# Designing an antibody against Reichenbachiella acylphosphatase

The target is acylphosphatase from an unclassified Reichenbachiella.

Target sequence, whose residues carry no prefix: MSSMEIGKSIIVKGKVQGVFFRASTYEVAERLGLTGWVMNRPDGSVEIEAHGDVADLAELVVWCGTGSEFSHVEEVVASDLLYEPSYDTFEIRY

Starting antibody Fv, with heavy (H:) and light (L:) chains each numbered sequentially: VH: QVQLVQSGAEVKKPGASVKVSCRASGYTVTDSVISWVRQAPGQGLEWMGWIFAKKRVKDYSQKLQGRVTMTTDTSTNTVYMELRTLQSDDTAVYYCARDRYSDYFGYYFSSFDVWGQGTTVTVSS VL: DVVMTQSPLSLPVTLGQPASISCRSSQSYQDSRGKTDLNWFQQGPGQSPRRLIYKISERSSGVPDRFSGSGSGTDFTLKISRVEAEDVGVYYCMQNPGFLRTFGGGTKVEIK

Folding the sequences together gives this model.
Amino acid sequence: MSSMEIGKSIIVKGKVQGVFFRASTYEVAERLGLTGWVMNRPDGSVEIEAHGDVADLAELVVWCGTGSEFSHVEEVVASDLLYEPSYDTFEIRY
Amino acid sequence: QVQLVQSGAEVKKPGASVKVSCRASGYTVTDSVISWVRQAPGQGLEWMGWIFAKKRVKDYSQKLQGRVTMTTDTSTNTVYMELRTLQSDDTAVYYCARDRYSDYFGYYFSSFDVWGQGTTVTVSS
Amino acid sequence: DVVMTQSPLSLPVTLGQPASISCRSSQSYQDSRGKTDLNWFQQGPGQSPRRLIYKISERSSGVPDRFSGSGSGTDFTLKISRVEAEDVGVYYCMQNPGFLRTFGGGTKVEIK
């Protein structure tokens, strides 16, 4: 089956810090074989940069709308990355 | 019968913003993805982004990130596209269209099966 | 990025004669069922686009059977068996309707 790889920048707003959102994102990204990172932003949002198969990345973006068990997601905004990322793994940034 | 009806033509000055509405009838707008596509005079179709309000997810084209916001008013079954900091090269006809992802998302009508009638936005000094 | 290349850019046609439009993609994509969602749109003068063909060869509701689509991999074709006056306009292909919504540059069909 043919696939395409893309990169996305994703911003998640809502009650998304302190609720294991980053850890849940990591678990989903690893299951999907995506590379990149997830981190908390000072404004209370969560920022993700992810790269991989277009279908798997779409699944990650849609999952962000649900989020972790105790999160309350209000908005997910994705956009294409400006450059090709070169990550080997997916990591949580603190 | 499914229809998308857009707001009327707009004339704006550089630096202003425009907000175009797209009202769905014949189905609930949050049950689909709505894409926005624009077409500058004499040019082809350029995808701007999409909104899937049911999942609270939006995706904007790289070119427009930072200047575009898409929102939904469920009480009027309407999606809005706002483009800020307008310049003359934003002069175009703006279309909304019903869209789907791949089979992977489970929301399948077919890509761009219903189009709005278009909204002409003219940006001139 | 995926690039959709159409040819010809301009296609003058004679009423009642066949016409053929080509679309090439720089990459191909198949969904989980092994299907490629290659679409064709027609935009008449002063009108919004309308979808003619989806999934390479499926006609949208209300589209006459003189329109047919074919192709595989990266090469796709739209054919009009007998051109009518209402068929003038610009035709666009588009593949990968998920995150990658890239249109071809268009093919203008005119009556000569």

Every structure here, and every gain, loss or tie in binding, is a computed estimate rather than a measurement.

## H:F105N/L:Q30V/L:R101I

What does H:F105N/L:Q30V/L:R101I do to the starting design? Predicted binding is essentially unchanged, so the start remains the incumbent, the best design so far. In CDR-H3, H:Phe105 lies against the target's helical Val62, a contact the smaller, polar asparagine gives up. L:Val30 settles against Met1, which glutamine only grazed, while L:101 makes no lasting contact in either form.

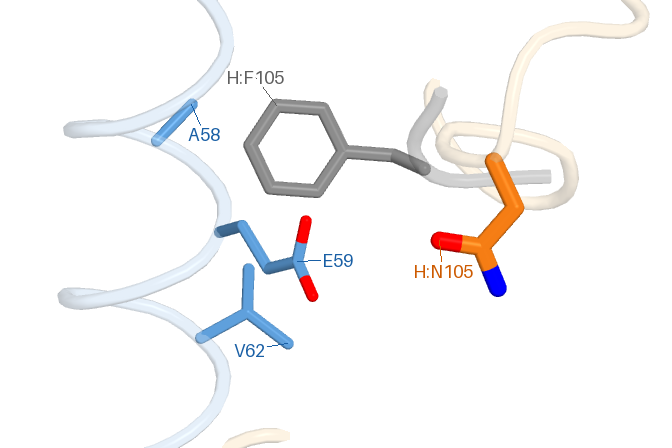
H:F105N is shown near Ala58, Glu59 and Val62, with the old side chain gray, the new one orange and target residues blue. Throughout, dashed lines are the polar contacts of just the one model drawn; a bond that most other predictions lack is treated as absent in the text.

## L:S28N/L:Y29H/L:N96R

How does the light chain take L:S28N/L:Y29H/L:N96R? Predicted binding is reduced, and the incumbent stays. In CDR-L1, histidine keeps L:Tyr29's contact with Val54 and adds Met4, while L:28 shifts from brushing Ser2 and Met4 to brushing Ser3. L:96 stays off the target. These contacts do not explain the drop.

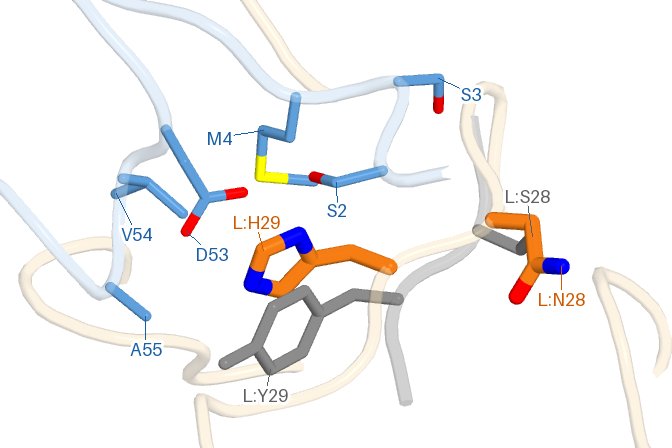
L:Y29H and L:S28N appear with Ser2, Ser3, Met4 and Val54.

## H:R56G/H:Y104R/L:D31Q

What follows from H:R56G/H:Y104R/L:D31Q? Predicted binding is sharply reduced, and no reliable complex emerges. In the incumbent, H:Arg56 of CDR-H2 hydrogen-bonds to the Val73 backbone, rests on Glu74 and pairs backbones with Val76. H:Tyr104 covers Ala55 and Glu59, and L:Asp31 skims Met1. A flexible glycine might loosen the backbone pairing, though the other swaps could also be responsible.

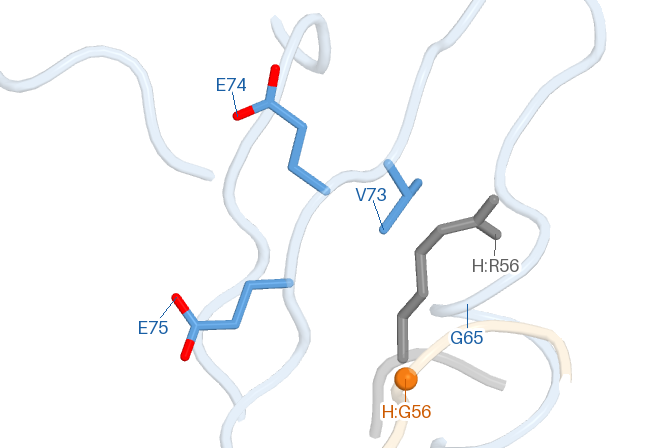
H:R56G is shown beside Val73, Glu74 and Glu75.

## H:F105M/H:F112M/L:R101P

Where does H:F105M/H:F112M/L:R101P lead? Predicted binding is improved, and this variant becomes the incumbent. H:Met105 gives up the phenylalanine's hold on Val62 and only brushes Glu59. The other two positions have no stable contact before or after. Elsewhere, L:Phe99 leaves Val61 and L:Leu100 leaves Met4. The contacts offer no reason for the gain, which might come from a change in loop shape.

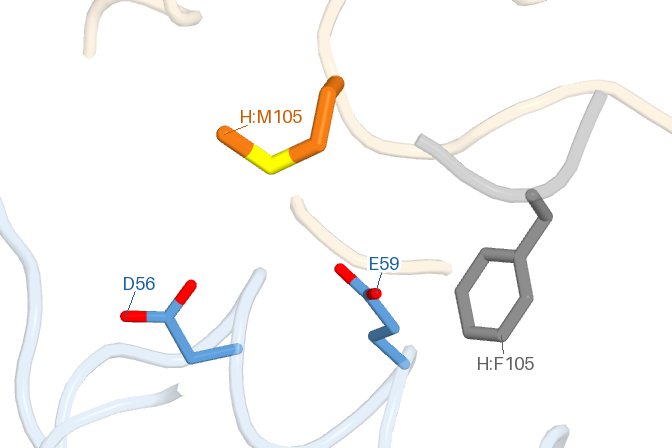
H:F105M appears near Asp56 and Glu59, with the old binder superimposed on the new pose.

## H:R56N/L:E58N

How does H:R56N/L:E58N compare? Predicted binding is improved, so both swaps are carried forward. Where arginine leaned on Glu74, H:Asn56 hydrogen-bonds to that residue's backbone and keeps the pairing with Val76. Its neighbour H:Lys55 moves from Val62 to Gly65 and hydrogen-bonds to Thr66. A short amide plausibly suits the edge of this target strand, although L:E58N, which makes no contact, may contribute.

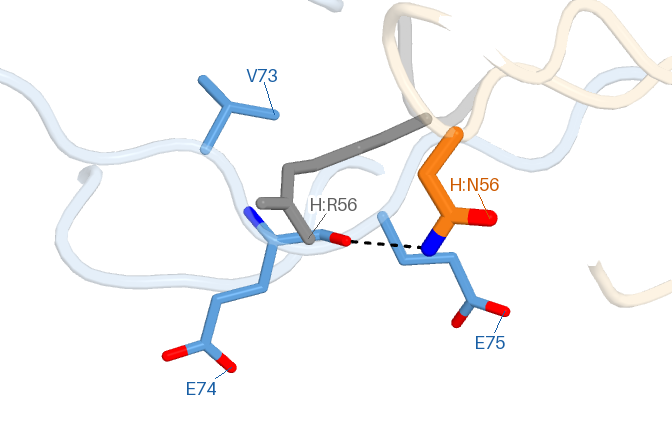
H:R56N is drawn with Val73, Glu74 and Glu75.

## H:A53P

What does H:A53P do on its own? Predicted binding is improved, and the proline joins the incumbent. Neither residue makes a lasting contact with the target. Proline restricts backbone motion, so it may hold CDR-H2 in a shape that suits the contacts just beyond it.

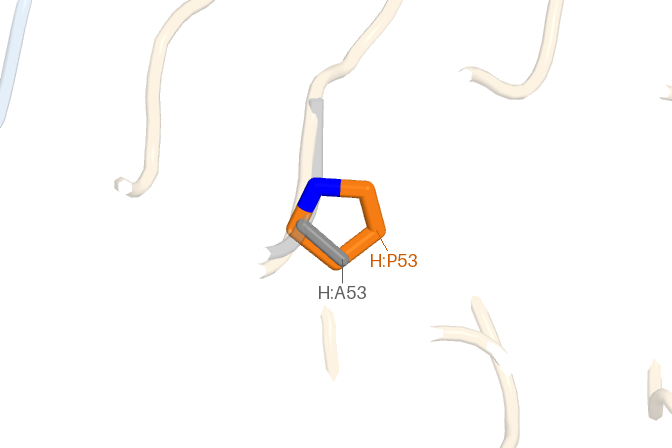
H:A53P is shown with no target residue near enough to draw.

## H:N56R/H:K58A/L:Q30V

How does H:N56R/H:K58A/L:Q30V fare? Predicted binding is greatly reduced, with no dependable pose. The incumbent's H:Lys58 lies along Glu75, forms a salt bridge with it and pairs backbones with Val76 and Ala78. Alanine cannot make that bridge, and the asparagine that bonded to Glu74 goes too. These are likelier causes than L:Q30V, at a site that only skimmed Met1 and Ser2.

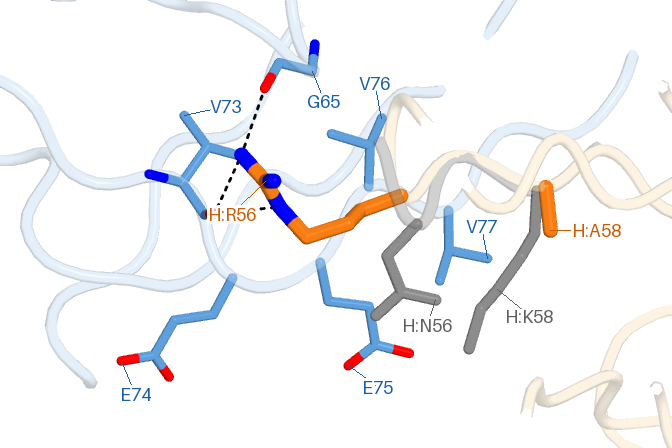
H:K58A and H:N56R appear along Val73 to Val77.

## H:K58Y/H:Y107N

What comes of H:K58Y/H:Y107N? Predicted binding is again much reduced, and the placement is uncertain. Tyrosine lacks the positive charge that H:Lys58 offers Glu75. H:Tyr107 had no regular contact, but replacing it could disturb CDR-H3, so the loss cannot be assigned to either swap.

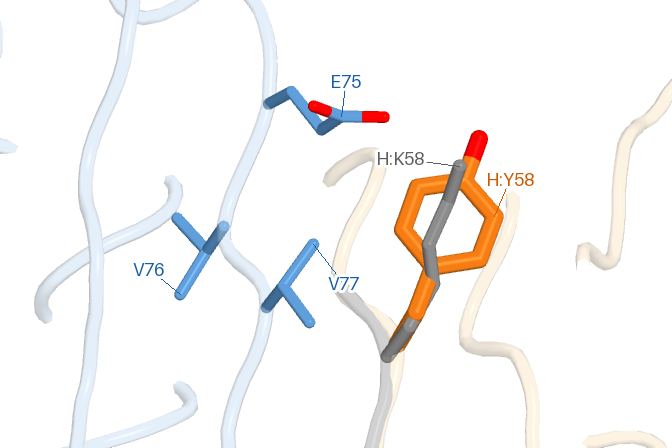
H:K58Y is shown beside Glu75, Val76 and Val77.

## H:V57Y/L:S32G/L:G98N

What is the effect of H:V57Y/L:S32G/L:G98N? Predicted binding is steeply reduced, leaving no trustworthy pose. H:Val57 sits between helical Val61 and strand residue Val76, where tyrosine may be too bulky. L:Gly98 passes close to Val54, Ala55 and Ala58, so an added side chain could crowd that helix. L:Ser32 was clear of the target.

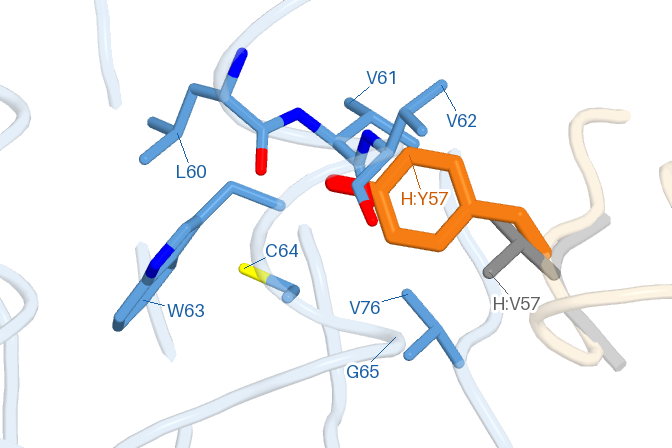
H:V57Y is superimposed on the earlier design's pose, near Val61, Val62, Gly65 and Val76.

## H:K55Y/H:N56R/L:P97L

How does the interface respond to H:K55Y/H:N56R/L:P97L? Predicted binding is strongly reduced, and the antibody shifts position. H:Tyr55 lies on Val62 instead of reaching Gly65 and Thr66, and H:Arg56 lacks the asparagine's hydrogen bond to Glu74. L:Leu97 keeps proline's Met4 contact and adds Val54, while L:Tyr29 loses Ser3 and Val54. H:Tyr104 gains Val62, but the added nonpolar contacts apparently do not offset the losses.

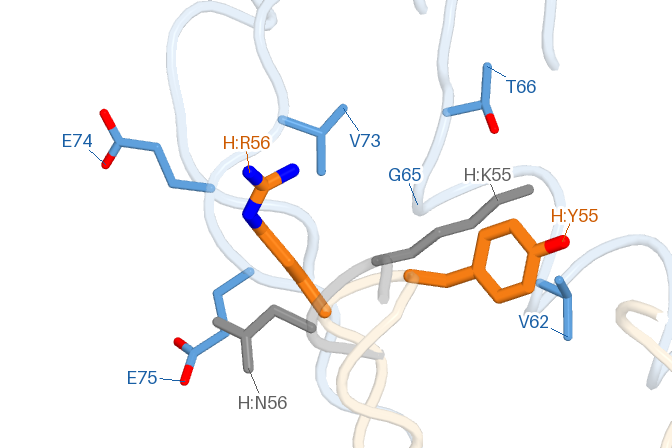
H:N56R and H:K55Y are drawn with Val62, Gly65, Thr66 and Glu74.

## H:N56R/L:Q30V/L:P97L

And with H:N56R/L:Q30V/L:P97L? Predicted binding is reduced by a wide margin. H:Arg56 hydrogen-bonds to the backbone of Val73 instead of Glu74, and H:Lys55, though not swapped, loses Gly65 and Thr66. L:Leu97 trades Met4 for Val54, and L:Val30 has no stable contact. This suggests that asparagine at H:56 helps position its neighbour, but L:P97L may share the blame.

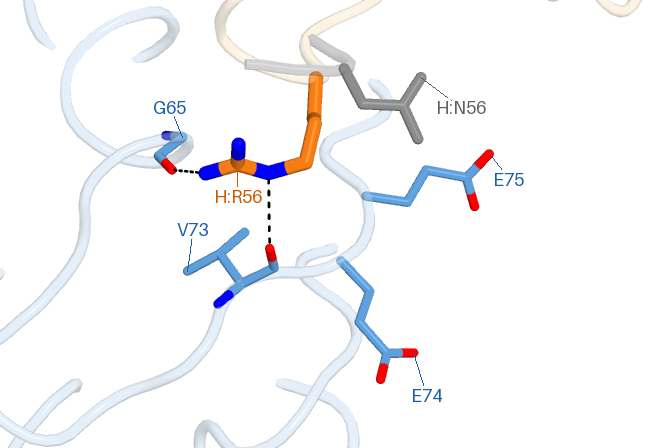
H:N56R appears near Gly65, Val73 and Glu74.

## H:G106P/H:Y107F/L:F99L

What happens with H:G106P/H:Y107F/L:F99L? Predicted binding is improved, making this the new incumbent. Both CDR-H3 positions stay off the target, and L:Leu99 drops the phenylalanine's faint contact with Ala58. L:Asp1 even comes close to the like-charged Asp80. The contacts do not account for the gain, though proline replacing glycine may stiffen CDR-H3.

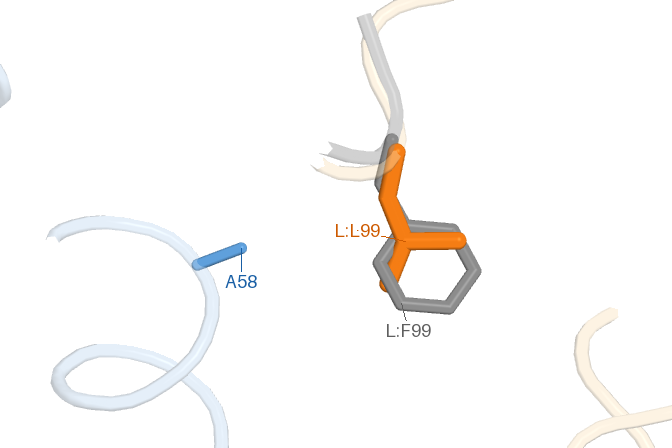
L:F99L is shown beside Ala58.

## H:V57A/H:D59I/L:S28R

How does H:V57A/H:D59I/L:S28R turn out? Predicted binding is heavily reduced. H:Ala57 hardly reaches Val61 and Val76, which valine contacted fully. H:Ile59 touches Val61 and Ala78 and removes a negative charge near Asp80, but forfeits the aspartate's salt bridge with Lys8. L:Arg28 loses serine's hydrogen bond to Ser2. Any of these losses could matter.

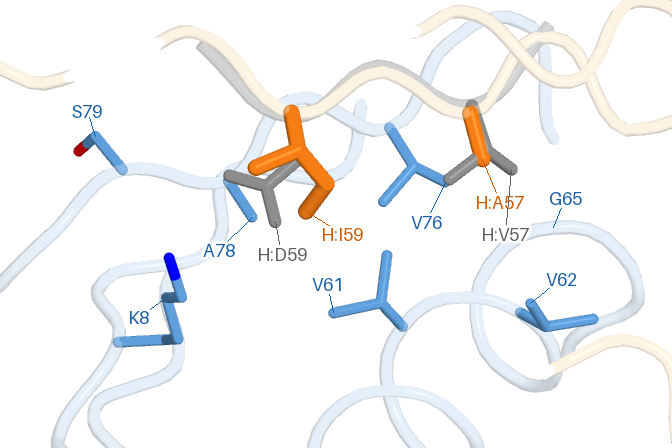
H:D59I and H:V57A appear with Lys8, Val61, Val76 and Ala78.

## L:P97D

What does the single swap L:P97D do in CDR-L3? Predicted binding is greatly reduced. Both residues only graze Met4 and Val54, and H:Phe107 gains a contact with Val62, so the contacts alone do not explain it. Aspartate may cost the loop its rigidity, or put a charge in an unwelcoming nonpolar setting.

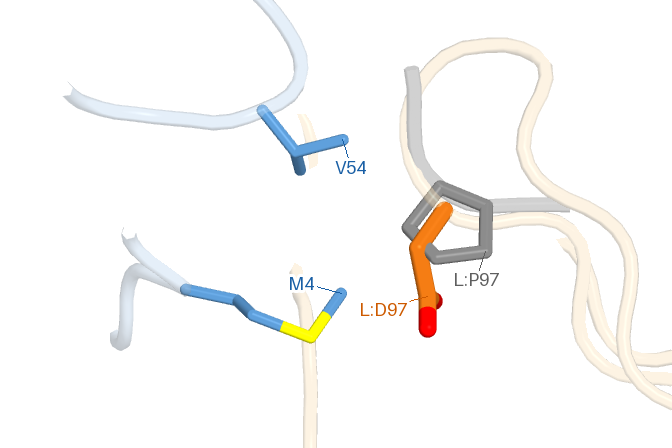
L:P97D is drawn with Met4 and Val54.

## H:D59G/H:Y101H/L:Y29T

Where does H:D59G/H:Y101H/L:Y29T leave the design? Predicted binding is far reduced from the incumbent's. Glycine at H:59 removes the Lys8 salt bridge, and L:Thr29 makes none of tyrosine's contacts with Ser3, Met4 and Val54. H:His101 loses a slight touch on Val62. New contacts elsewhere, including a hydrogen bond from H:Gln65 to Ser79, seem not to compensate.

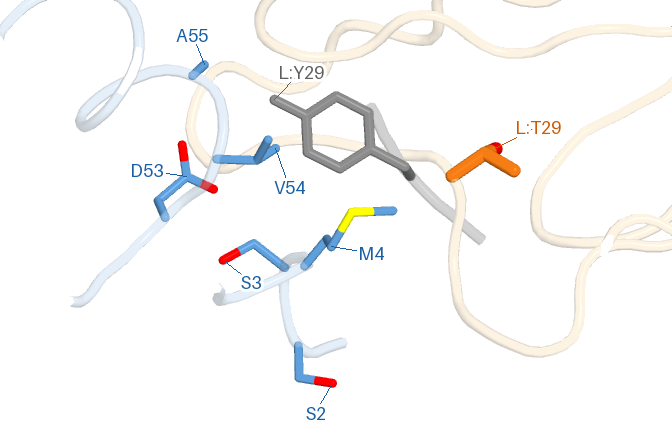
L:Y29T is shown near Ser3, Met4 and Val54.

## H:F52L/L:Q30V/L:I56V

What about H:F52L/L:Q30V/L:I56V? Predicted binding is about the same, and the incumbent is kept. Leucine preserves H:Phe52's contact with Val62, suggesting that this spot does not need an aromatic ring. L:Val30 and L:Ser28 gain backbone hydrogen bonds to Ser2 with no evident net benefit, and L:56 remains out of contact.

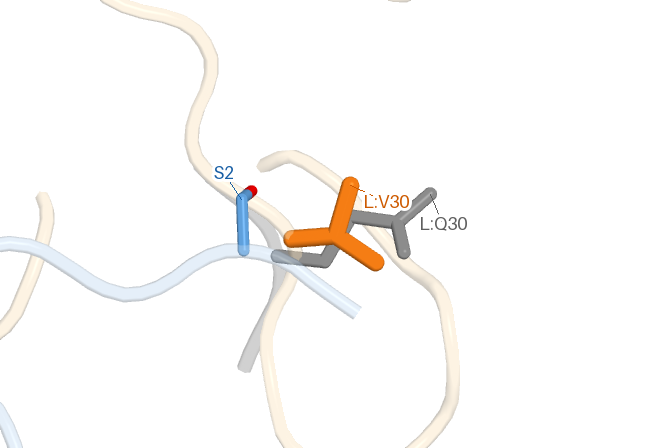
L:Q30V appears beside Ser2.

## H:V57S/L:Q30N/L:G98W

How is H:V57S/L:Q30N/L:G98W received? Predicted binding is severely reduced, and no convincing complex forms. Serine is small and polar for the space H:Val57 fills by Val61 and Val76, while tryptophan may not fit where L:Gly98 skirts the helix. L:Gln30 only brushed Ser2, making its swap a less likely cause.

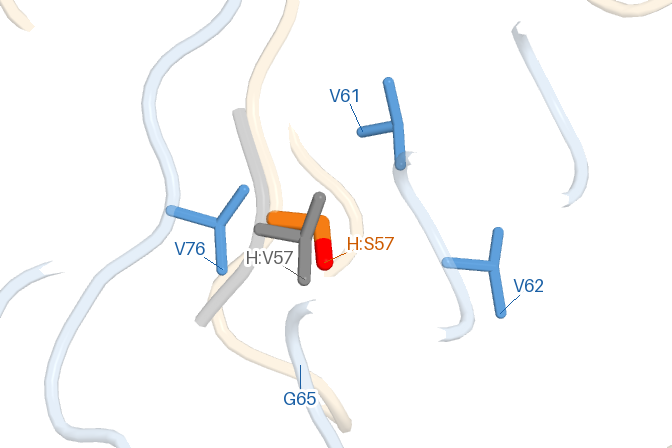
H:V57S is drawn with Val61, Val62, Gly65 and Val76.

## H:K58L

What does H:K58L do by itself? Predicted binding is reduced, so the incumbent stands. Leucine still lies on Glu75 and keeps the backbone bonds to Val76 and Ala78, but the salt bridge is gone. This points to lysine's charge as a contributor in its own right.

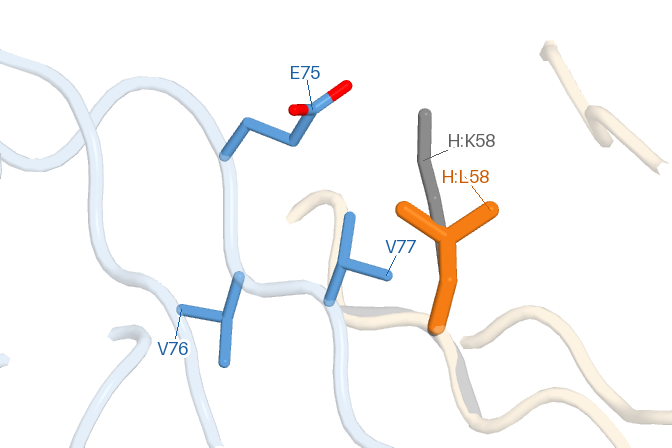
H:K58L is shown beside Glu75, Val76 and Val77.

## What the predictions favor

The best design carries H:A53P/H:R56N/H:F105M/H:G106P/H:Y107F/H:F112M and L:E58N/L:F99L/L:R101P. Its predicted binding is greatly improved over the start, and its interface is modelled with confidence.

Its sequence is: VH: QVQLVQSGAEVKKPGASVKVSCRASGYTVTDSVISWVRQAPGQGLEWMGWIFPKKNVKDYSQKLQGRVTMTTDTSTNTVYMELRTLQSDDTAVYYCARDRYSDYMPFYFSSMDVWGQGTTVTVSS VL: DVVMTQSPLSLPVTLGQPASISCRSSQSYQDSRGKTDLNWFQQGPGQSPRRLIYKISNRSSGVPDRFSGSGSGTDFTLKISRVEAEDVGVYYCMQNPGLLPTFGGGTKVEIK

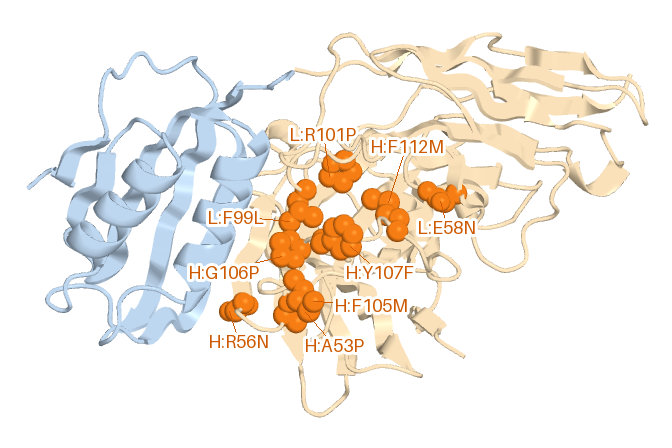
The whole final complex is shown with the target pale blue, the binder pale orange and side chains that differ from the start as orange spheres.

The predictions favor a binder that runs alongside the target's Glu74 to Ala78 strand, with H:56, H:58 and H:60 making backbone hydrogen bonds. The preferred side chains are a short amide at H:56 for the Glu74 backbone, a compact nonpolar valine at H:57 for Val61 and Val76, a positive lysine at H:58 for Glu75, and a negative aspartate at H:59 for Lys8. H:Lys55 reaches Thr66, and phenylalanine or leucine at H:52 covers Val62. On the light chain, L:Tyr29 spans Ser3, Met4 and Val54.

Proline is favored at H:53 and L:97, probably for loop shape. Those preferences and the one for H:Lys58 rest on single swaps, while the others are inferred from contacts and combined swaps.

The models argue against removing either salt bridge, returning arginine to H:56, putting bulky, tiny or polar residues at H:57, placing aspartate at L:97, or adding a side chain at L:Gly98.